Target, vitellogenin-1 (vit-1) of Caenorhabditis elegans: SVCKVQKNQIRTFDDVLYNTPLTTCYSLIAKDCSEEPTFAVLSKKTEKNSEEMIIKVIRGEQEIVAQLQNEEIRVKVDGKKILSEDYSAHQIERLGESDIVIELPEGEVRFDGYTIKTQLPSYSRKNQLCGLCGNNDDESTNEFYTSDNTETKDIEEFHRSYLLKNEECE

Starting antibody Fv: VH: EVQLVQSGAEVKKPGSSVKVSCKASGGTFSSYAISWVRQAPGQGLEWMGVIIPIFGKANYAQKFQGRVTITADESTSTAYMELSSLRSEDTAVYYCARGPSYRTTFDYWGQGTLVTVSS VL: NFMLTQPHSVSESPGKTVTISCTRSSGSIADNYVQWYQQRPGSAPTTVIYEDYQRPSGVPDRFSGSIDSSSNSASLTISGLKTEDEADYYCQSYDSSRHYWVFGGGTKLTVL

Predicted complex (target, then binder):
Amino acid sequence: SVCKVQKNQIRTFDDVLYNTPLTTCYSLIAKDCSEEPTFAVLSKKTEKNSEEMIIKVIRGEQEIVAQLQNEEIRVKVDGKKILSEDYSAHQIERLGESDIVIELPEGEVRFDGYTIKTQLPSYSRKNQLCGLCGNNDDESTNEFYTSDNTETKDIEEFHRSYLLKNEECE
Amino acid sequence: EVQLVQSGAEVKKPGSSVKVSCKASGGTFSSYAISWVRQAPGQGLEWMGVIIPIFGKANYAQKFQGRVTITADESTSTAYMELSSLRSEDTAVYYCARGPSYRTTFDYWGQGTLVTVSS
Amino acid sequence: NFMLTQPHSVSESPGKTVTISCTRSSGSIADNYVQWYQQRPGSAPTTVIYEDYQRPSGVPDRFSGSIDSSSNSASLTISGLKTEDEADYYCQSYDSSRHYWVFGGGTKLTVL
Repeated sequence: SVCKVQKNQIRTFDDVLYNTPLTTCYSLIAKDCSEEPTFAVLSKKTEKNSEEMIIKVIRGEQEIVAQLQNEEIRVKVDGKKILSEDYSAHQIERLGESDIVIELPEGEVRFDGYTIKTQLPSYSRKNQLCGLCGNNDDESTNEFYTSDNTETKDIEEFHRSYLLKNEECE
Repeated sequence: EVQLVQSGAEVKKPGSSVKVSCKASGGTFSSYAISWVRQAPGQGLEWMGVIIPIFGKANYAQKFQGRVTITADESTSTAYMELSSLRSEDTAVYYCARGPSYRTTFDYWGQGTLVTVSS
Repeated sequence: NFMLTQPHSVSESPGKTVTISCTRSSGSIADNYVQWYQQRPGSAPTTVIYEDYQRPSGVPDRFSGSIDSSSNSASLTISGLKTEDEADYYCQSYDSSRHYWVFGGGTKLTVL
């Protein structure tokens, strides 16, 4: 199963496509919402009118933040910038100047500054995922469950429930 | 500006529990780490544990494993620390502190909550 | 696992420079970021140095941090010492083997 985020659109794990303009506030893209969470993927825009994003991946006790700077992906692990020759020590693979893969416990996240692809095995985490990528339950109807697990038909309510608002972002 | 405001002082009997709250305002809550640190009278700082609210997983210092529970409520931007089976040596000021990750700095501290355990 | 050792107290005159050491007992001091906190009596700690060298907004540039790999230590240096700098100072770093934030024992700075 793959969830893709680009150009203010999300295609969920259940192949549902919708418009959800990300903001400069972090939004929850996908998370292991089991009783023992193993990962979370968050993203925000670099600027209000940009398609360029910043990604934050929480993986166990590590936090990985990546963004495009000067046509090159810059990666920080726990706030410390790391060089591309050190990526493999942190289970990160560089595919090109601006293209990386971040390993997850049972999948991966691919990021190039403009597109986020979260790939998980179809046989794991069914109905235990949450976020804007949906719950991966193989059903494409009425798949908008808010962060409190309430079904909604309002895409803005759905998106707002995963938005991490504060006074420094919009 | 970021503010962390903690609940008021408490007096507890040995064997009981205390739950201290830490309400965040003026900044990011859900994606930042909230740690709990205590300081017994005249003593240094002692880390107790941490949670990142959006991730929902708390990690605890081994000394407190089994007695401490750290939780967060994203809807109210409030973190909680509950310490059970209180003893007189648990008398301390309990601080919450915010940081960008489990493994990095604390950038803001709460005002502290005095918990006194006496018979 | 490691401990962070600080001197119990240091003192120096106003206008002078003081350095407070923080020595890591095992593994390299450079493996994890070091933070420094200032705590005045009756108050919560505040951060004066984070990520080895960085100052939060509002902290004067007379506060500086350094790392010395040869002595396996971090240092907080306060130049142009003022009486308001009189406080307890704690260093802090992460112990990856214990998944634990280690604090130094604290240093009382007296400004004579």

All structures and binding outcomes described here come from computation, not measurement.

## Mutant 1

Consider L:D31S, L:N32D, L:Y53D and L:R98N (H: and L: mark the heavy and light chains, target residues have no prefix, and each chain is numbered sequentially). Relative to the starting design, predicted affinity is raised, and this mutant becomes the reference, meaning the best design so far.

The starting Fv cannot be placed reliably on the target. Now the backbone of L:Ser31 in CDR-L1 hydrogen-bonds to Lys80, which L:Asp32 grazes, while L:Asp53 and L:Asn98 make no lasting contact. No single change can be credited.

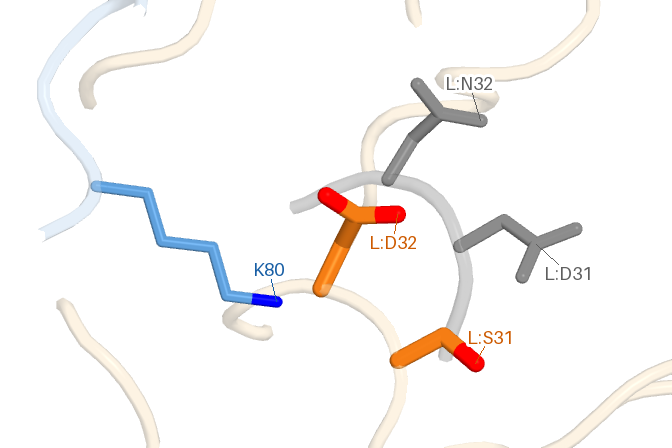
L:D31S and L:N32D near Lys80, with old side chains in gray, new ones in orange and the target residue in blue. Only one of the repeated predictions is pictured each time, with dashes for its possible hydrogen bonds; the description keeps to bonds found in a majority of the models.

## Mutant 2

The H:G26R, H:I54E, H:F55S, L:A30E variant is built from the reference and is predicted to be much the weaker binder. In the reference CDR-H2, H:Ile54 rests against Leu28 and Leu42, and H:Phe55 against Pro37, Thr38, Phe39, Ile58 and Gly60. The mutant has no reliable binding mode. A carboxylate and a small hydroxyl probably suit this largely nonpolar surface poorly, although the more peripheral changes may contribute.

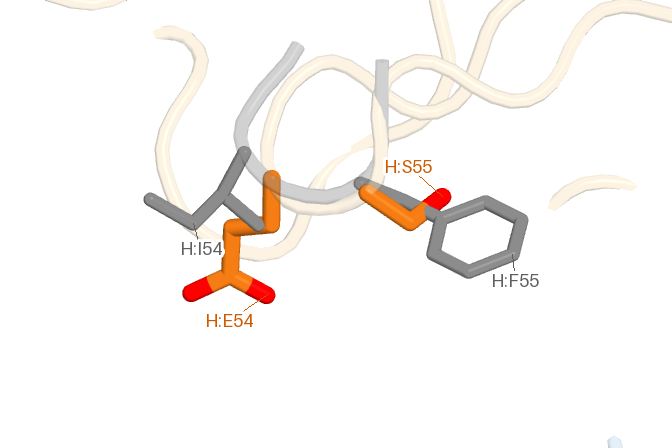
H:F55S and H:I54E, with the old binder laid onto the new pose and no target residue near enough to draw.

## Mutant 3

Computed affinity following H:S31D, L:D32N, L:Y33F, L:D53Y and L:H99K turns out higher, and all these changes are carried forward. H:Ser31 offers Lys56 a backbone hydrogen bond, whereas H:Asp31 forms a salt bridge with it and lies against Leu164. L:Lys99 engages Glu61 more closely than the histidine does, and H:Asn59 gains a hydrogen bond to the same glutamate. These gains plausibly outweigh the looser contact between CDR-L1 and Lys80.

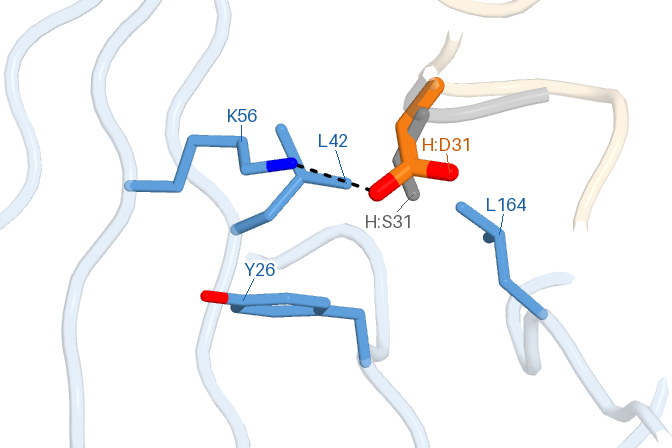
H:S31D with Tyr26, Leu42, Lys56 and Leu164.

## Mutant 4

Consider H:S30I and L:K99H. Relative to the reference, modelled affinity is sharply lowered. H:Ser30 contacts Leu164 and L:Lys99 contacts Glu61 in the reference, but the mutant's placement is uncertain. A branched isoleucine may crowd a site that accommodates serine, though this pair alone cannot separate that effect from the loss of the lysine.

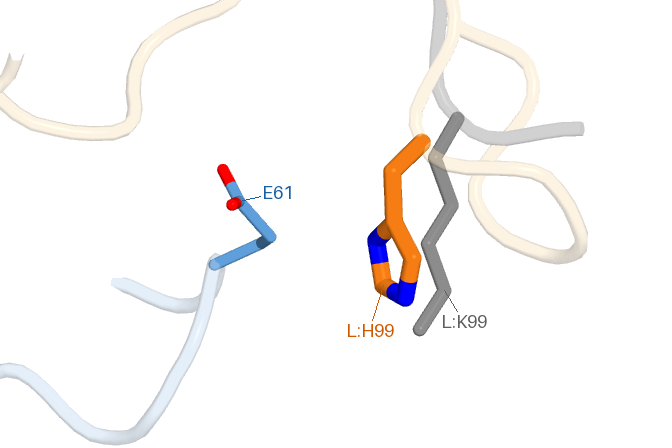
L:K99H beside Glu61.

## Mutant 5

The H:I52R, H:T105A, L:K99H variant is predicted to be neither appreciably stronger nor weaker than the reference, which is retained. H:Arg52 keeps the isoleucine's contact with Ile58 and adds a salt bridge to Glu63, but approaches the like-charged Lys56. L:His99 hydrogen-bonds to Glu61, and H:Ala105, like the threonine it replaces, stays off the target. Elsewhere, H:Arg103 pairs with Glu61, H:Asp31 nears the acidic Glu63, and some packing on Leu164 and Leu28 is lost. Gains and penalties appear to cancel.

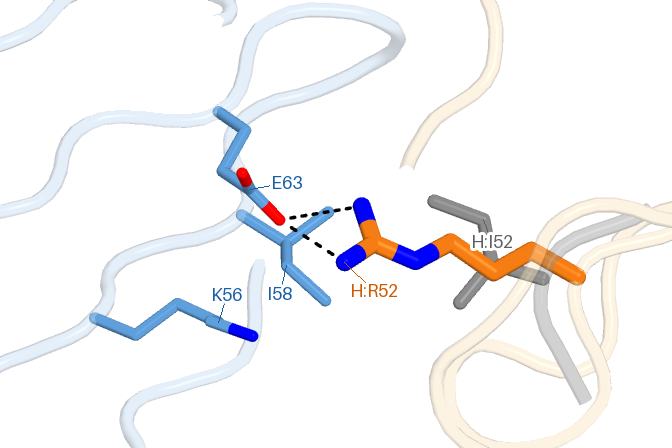
H:I52R among Lys56, Ile58 and Glu63.

## Mutant 6

Predicted affinity following H:D31Y, H:S101G and L:K99H turns out far lower. Tyrosine cannot reproduce the salt bridge from H:Asp31 to Lys56 and may be too bulky there. Glycine removes the H:Ser101 side chain beside Glu63 and may loosen CDR-H3. With no dependable model of this complex, both explanations remain tentative.

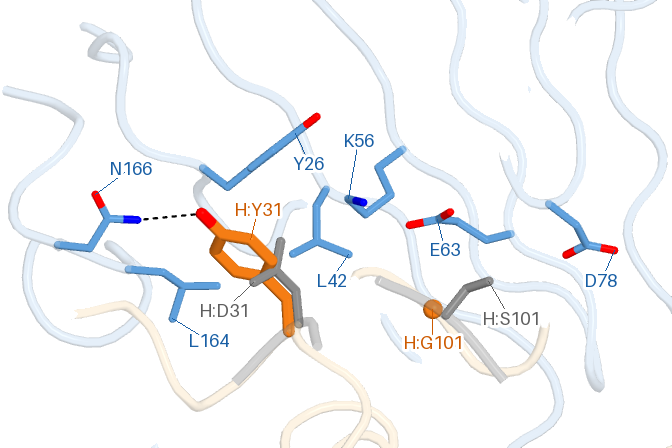
H:D31Y and H:S101G with target residues including Lys56, Glu63, Asp78 and Leu164.

## Mutant 7

Consider H:I52R, L:F33Y and L:K99H. Expected affinity is lowered relative to the reference. L:Tyr33 and L:His99 gain hydrogen bonds to Lys80 and Glu61, respectively, but H:Arg52 now lies against Ile58 without pairing with Glu63. CDR-H1 also loses the hydrogen bond from H:Thr28 to Asn166 and the contact of H:Ser30 with Leu164. Those losses may exceed what the light chain gains.

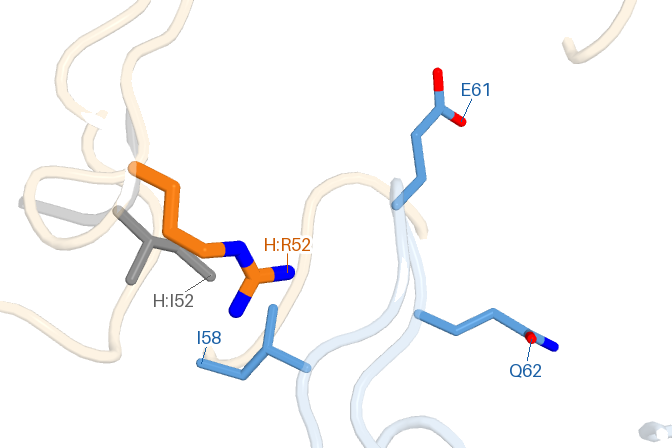
H:I52R with Ile58, Glu61 and Gln62.

## Mutant 8

Built from the reference, the H:S101R, H:R103S variant is by far the weaker binder in the prediction. Moving the arginine along CDR-H3 preserves net charge, but removes the side chain that forms a salt bridge with Asp78 and puts a long one where serine meets Glu63. No well-defined complex results, suggesting that the position of the charge matters.

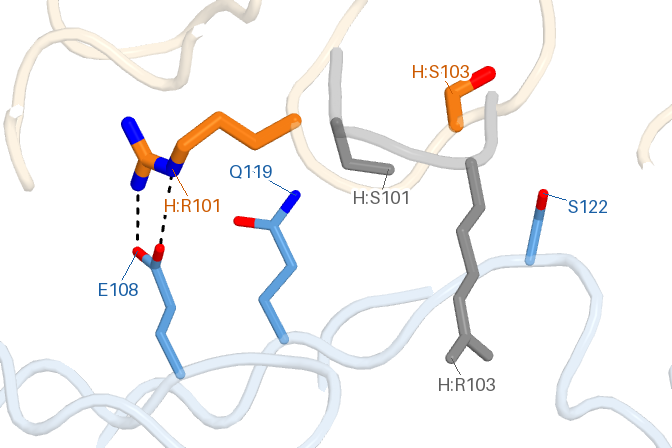
H:S101R and H:R103S, with the old binder laid onto the new pose, near Glu108, Gln119 and Ser122.

## Mutant 9

Modelled affinity following H:T28Y, H:D31L and L:K99H turns out higher, making this the new reference. Where H:Thr28 hydrogen-bonds to Asn166, H:Tyr28 reaches the backbone of Tyr26 and lies against Tyr26, Leu164 and Asn166. H:Leu31 gives up the aspartate's salt bridge but nestles among Tyr26, Leu42, Lys56 and Leu164, so nonpolar packing seems able to replace charge pairing here. L:His99 hydrogen-bonds to Glu61, and H:Lys57 gains a salt bridge to Glu36, although CDR-H2 loses some packing.

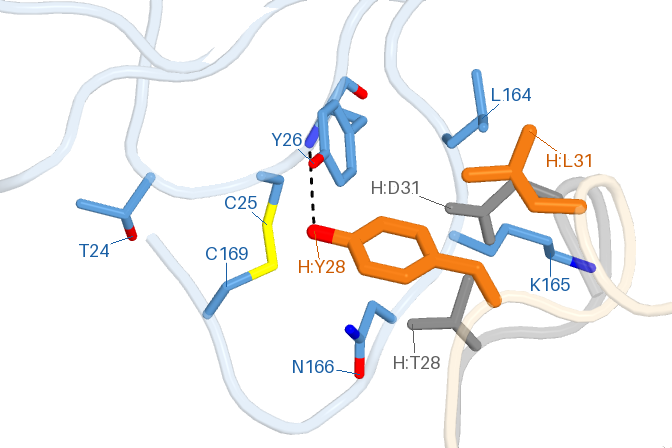
H:T28Y and H:D31L with target residues including Tyr26, Leu164 and Asn166.

## Mutant 10

Consider H:Y28T, H:L31D and H:N59K. Against the reference, predicted affinity is greatly lowered, and the Fv no longer docks convincingly. The reversions withdraw the larger side chains from Tyr26 and Leu164, though both restored residues are compatible with a defined complex in mutant 3. The lysine replaces an asparagine that hydrogen-bonds to Glu61 and, despite its complementary charge, may be too long for that site.

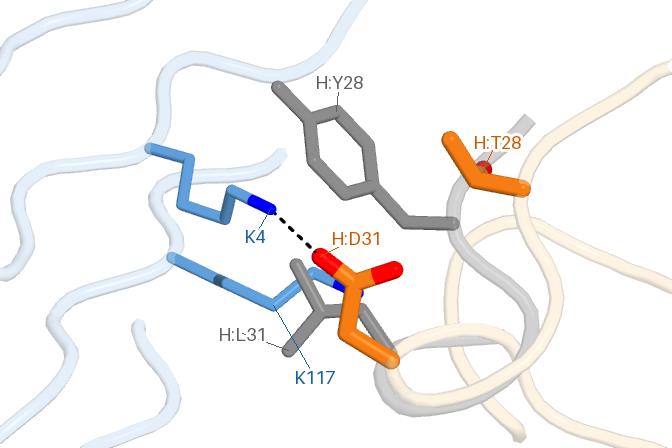
H:L31D and H:Y28T, with the old binder laid onto the new pose, near Lys4 and Lys117.

## Mutant 11

The H:Y28T, H:S30R, H:L31N variant of the reference is computed to be a much weaker binder. H:Tyr28, H:Ser30 and H:Leu31 all contact Leu164 before the changes, and afterward the binding mode is unresolved. An arginine flanked by small polar residues is probably a poor match for the nonpolar patch around that leucine.

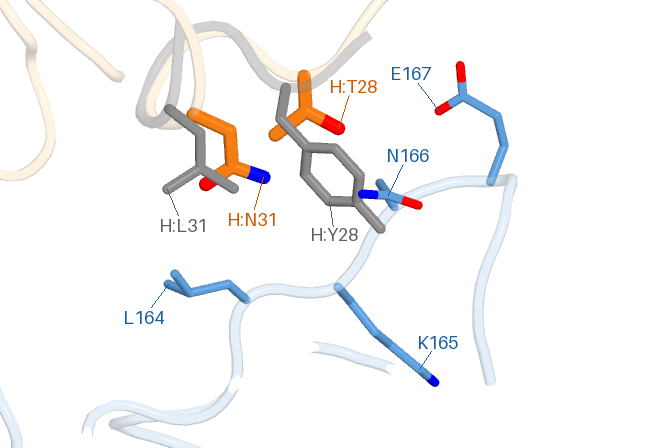
H:Y28T and H:L31N, with the old binder laid onto the new pose, beside Leu164, Lys165, Asn166 and Glu167.

## Mutant 12

Predicted affinity following L:F33Y alone turns out lower. Either ring only brushes Lys80, and the added hydroxyl finds no hydrogen-bond partner on the target. The one other difference is new packing of H:Ile54 against Lys31, so the contacts do not explain the decline.

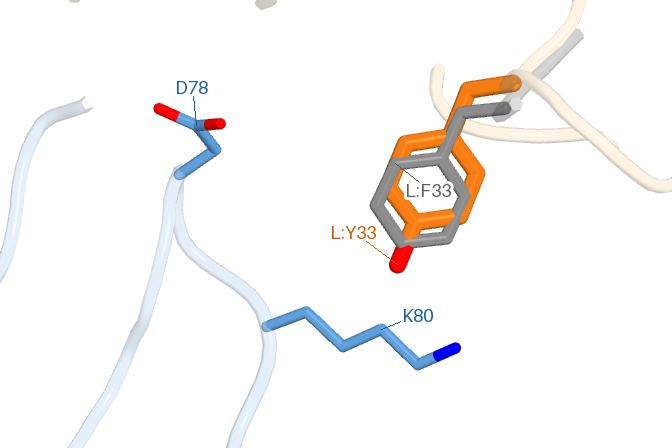
L:F33Y with Asp78 and Lys80.

## Mutant 13

Consider H:Y28T, H:L31I and H:Y32H. Computed affinity is neither clearly raised nor lowered, and the reference stands. H:Thr28 loses Tyr26 but keeps Leu164 and hydrogen-bonds to Asn166. H:Ile31 retains only Tyr26 from the leucine's partners, and neither H:Tyr32 nor H:His32 engages the target steadily. CDR-H2 loses its salt bridge to Glu36 but recovers packing on Leu28, Thr38 and Ile58, which may compensate for the reduced CDR-H1 contact.

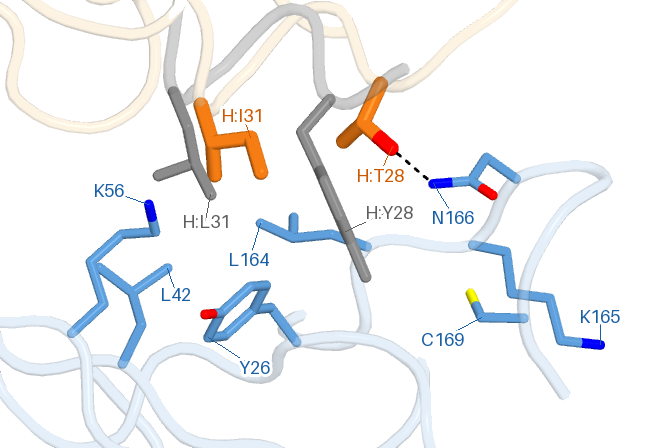
H:Y28T and H:L31I with target residues including Tyr26, Leu42, Lys56, Leu164 and Asn166.

## Mutant 14

The H:Y28T, H:S101N, L:N32D variant is predicted to be much the stronger binder and replaces the reference. H:Asn101 lies against Asp78, whereas the serine contacts Glu63. H:Thr28 gives up Tyr26 and hydrogen-bonds to Asn166, and L:Asp32 makes no persistent contact. H:Ile54 gains Leu28 and Leu164 as H:Leu31 loses Leu42 and Lys56. A neutral amide could suit the acidic Asp78, and H:Y28T brings no net gain in mutant 13, so H:S101N is a plausible contributor, though it is never tested alone.

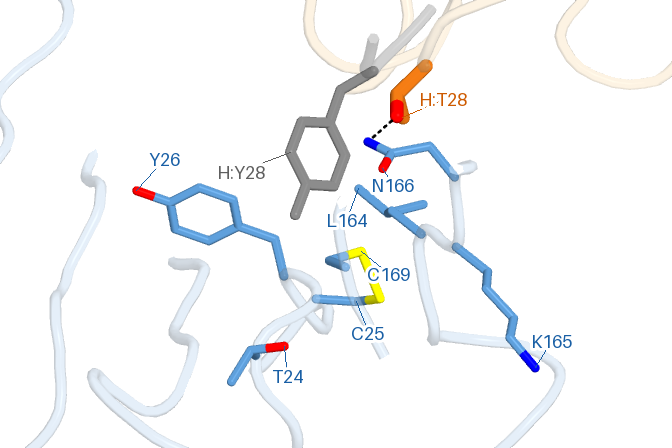
H:Y28T with target residues including Tyr26, Leu164 and Asn166.

## Mutant 15

Expected affinity following H:T28Y, H:A33V and H:I52R turns out slightly higher, and the changes are carried forward. H:Tyr28 regains its packing and hydrogen bond with Tyr26. H:Arg52 settles against Ile58, which the isoleucine only skims, while H:Val33, like the alanine, has no stable target contact. H:Leu31 recovers Leu42 and Lys56, but H:Ile54 loses Leu28 and Leu164. This exchange may explain why the gain is small.

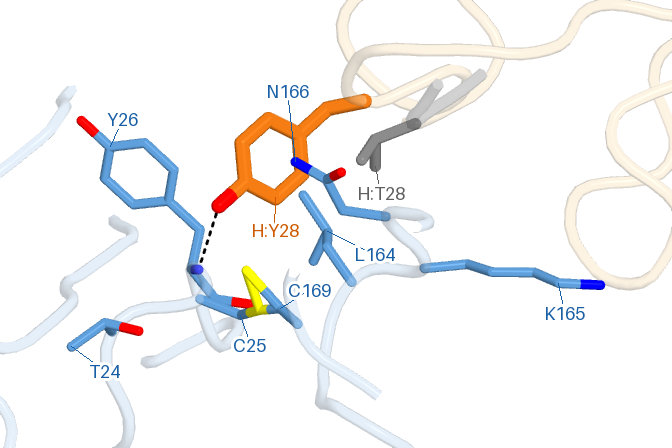
H:T28Y with target residues including Cys25, Tyr26, Leu164 and Asn166.

## Mutant 16

Consider H:Y28T, H:L31T and L:F33Y. Relative to the reference, modelled affinity is steeply lowered. H:Thr28 lacks the hydrogen bond to the Tyr26 backbone, and H:Thr31 hydrogen-bonds to Lys56 but no longer reaches Leu164. Contacts of H:Phe55 with Ala40, H:Lys57 with Glu36 and H:Ser75 with Lys165 also disappear. New hydrogen bonds, including one from L:Tyr33 to Lys80, apparently cannot make up for a poorer heavy-chain fit.

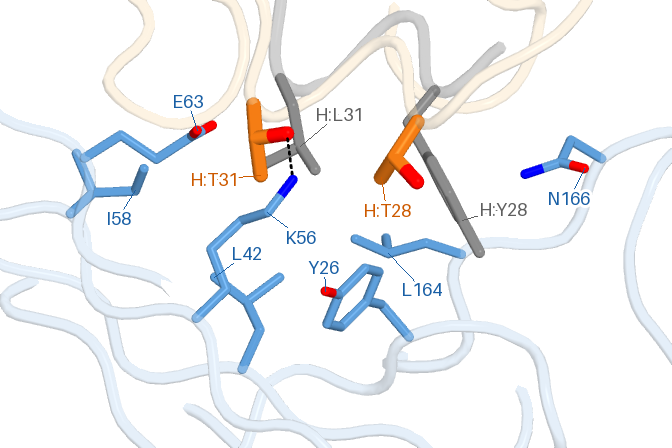
H:Y28T and H:L31T with target residues including Tyr26, Leu42, Lys56 and Leu164.

## Mutant 17

The H:G27Y variant, built from the reference, is predicted to be a far weaker binder. Like the glycine, H:Tyr27 makes only glancing contact with Lys165 and Asn166. H:Tyr28 and H:Leu31 gain packing, while H:Ser30 loses Leu164 and H:Phe55 loses Ala40. These shifts hardly account for so large a drop. Glycine may permit a CDR-H1 backbone shape that tyrosine strains.

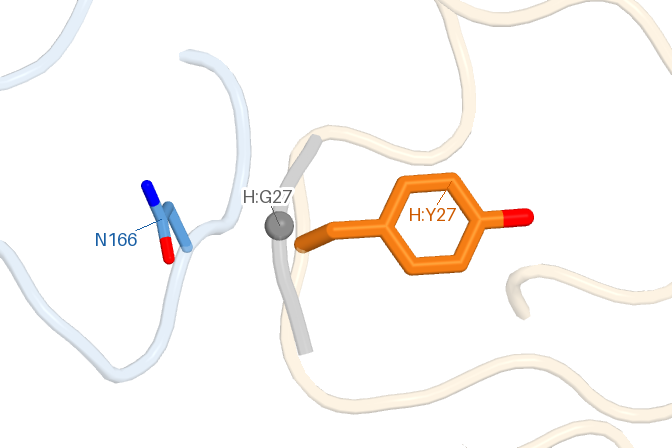
H:G27Y beside Asn166.

## Mutant 18

Computed affinity following L:F33Y and L:Y53N turns out slightly higher, and both changes are kept. L:Tyr33 rests against Lys80, which the phenylalanine does not steadily reach, whereas neither L:Tyr53 nor L:Asn53 holds a target contact. The ring may benefit from lying along the lysine's aliphatic stem, but L:F33Y alone is unfavorable in mutant 12, so any benefit seems to depend on the surrounding sequence.

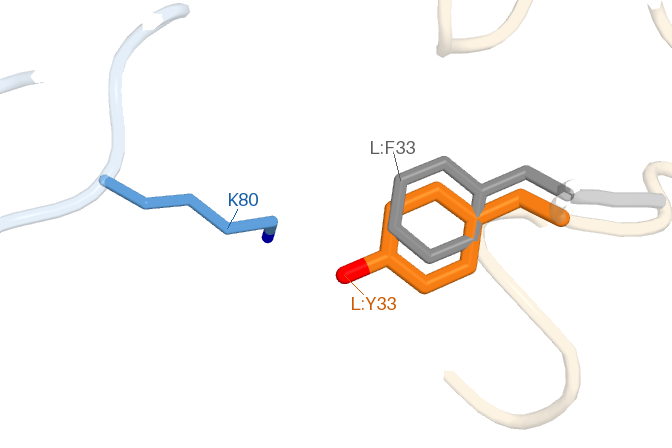
L:F33Y beside Lys80.

## Final design

Mutant 18 is the best design overall and is predicted to bind far better than the starting Fv: VH: EVQLVQSGAEVKKPGSSVKVSCKASGGYFSLYVISWVRQAPGQGLEWMGVIRPIFGKANYAQKFQGRVTITADESTSTAYMELSSLRSEDTAVYYCARGPNYRTTFDYWGQGTLVTVSS VL: NFMLTQPHSVSESPGKTVTISCTRSSGSIASDYVQWYQQRPGSAPTTVIYEDNQRPSGVPDRFSGSIDSSSNSASLTISGLKTEDEADYYCQSYDSSNHYWVFGGGTKLTVL

It differs from the start by H:T28Y, H:S31L, H:A33V, H:I52R, H:S101N, L:D31S, L:N32D, L:Y53N and L:R98N, and its interface is modelled with confidence.

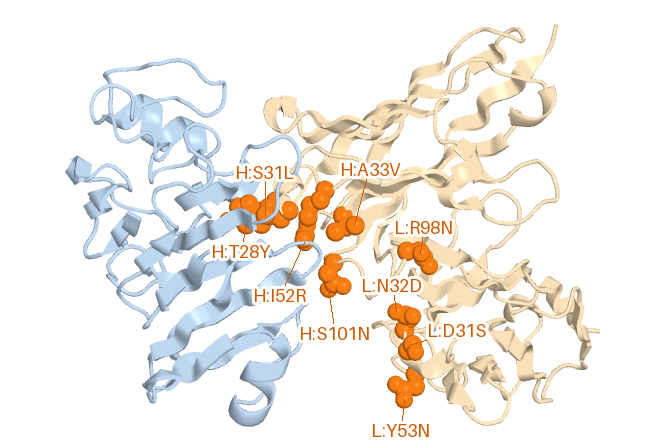
The whole final complex, with the target in pale blue, the binder in pale orange and side chains that differ from the start as orange spheres.

The predictions favor nonpolar and aromatic side chains in CDR-H1 and CDR-H2. H:Tyr28, a small H:Ser30 and an aliphatic H:Leu31 cover the patch around Tyr26, Leu42 and Leu164, although H:Thr28 also serves alongside H:Leu31 or H:Ile31. H:Ile54 meets Leu42, and the ring of H:Phe55 lies among Pro37, Phe39, Ala40 and Ile58.

Around this packing, they favor complementary charges and hydrogen-bonding groups. H:Arg52, H:Lys57 and H:Arg103 pair with Glu63, Glu36 and Asp78, respectively, and H:Asn101 hydrogen-bonds to the Asp78 backbone. Glu61 is held by H:Tyr102 and by hydrogen bonds from L:Tyr94 and L:His99, while Lys80 pairs with L:Glu51 beside L:Tyr33.

The clearest change to avoid is replacing H:Gly27 with a bulky residue such as tyrosine. Large predicted losses also accompany combinations that enlarge H:Ser30, make H:Leu31 polar, put polar residues in place of H:Ile54 and H:Phe55, exchange H:Asn59 for lysine, replace H:Ser101 with glycine or relocate H:Arg103. An added hydrogen bond or salt bridge does not reliably improve predicted binding when packing is lost elsewhere.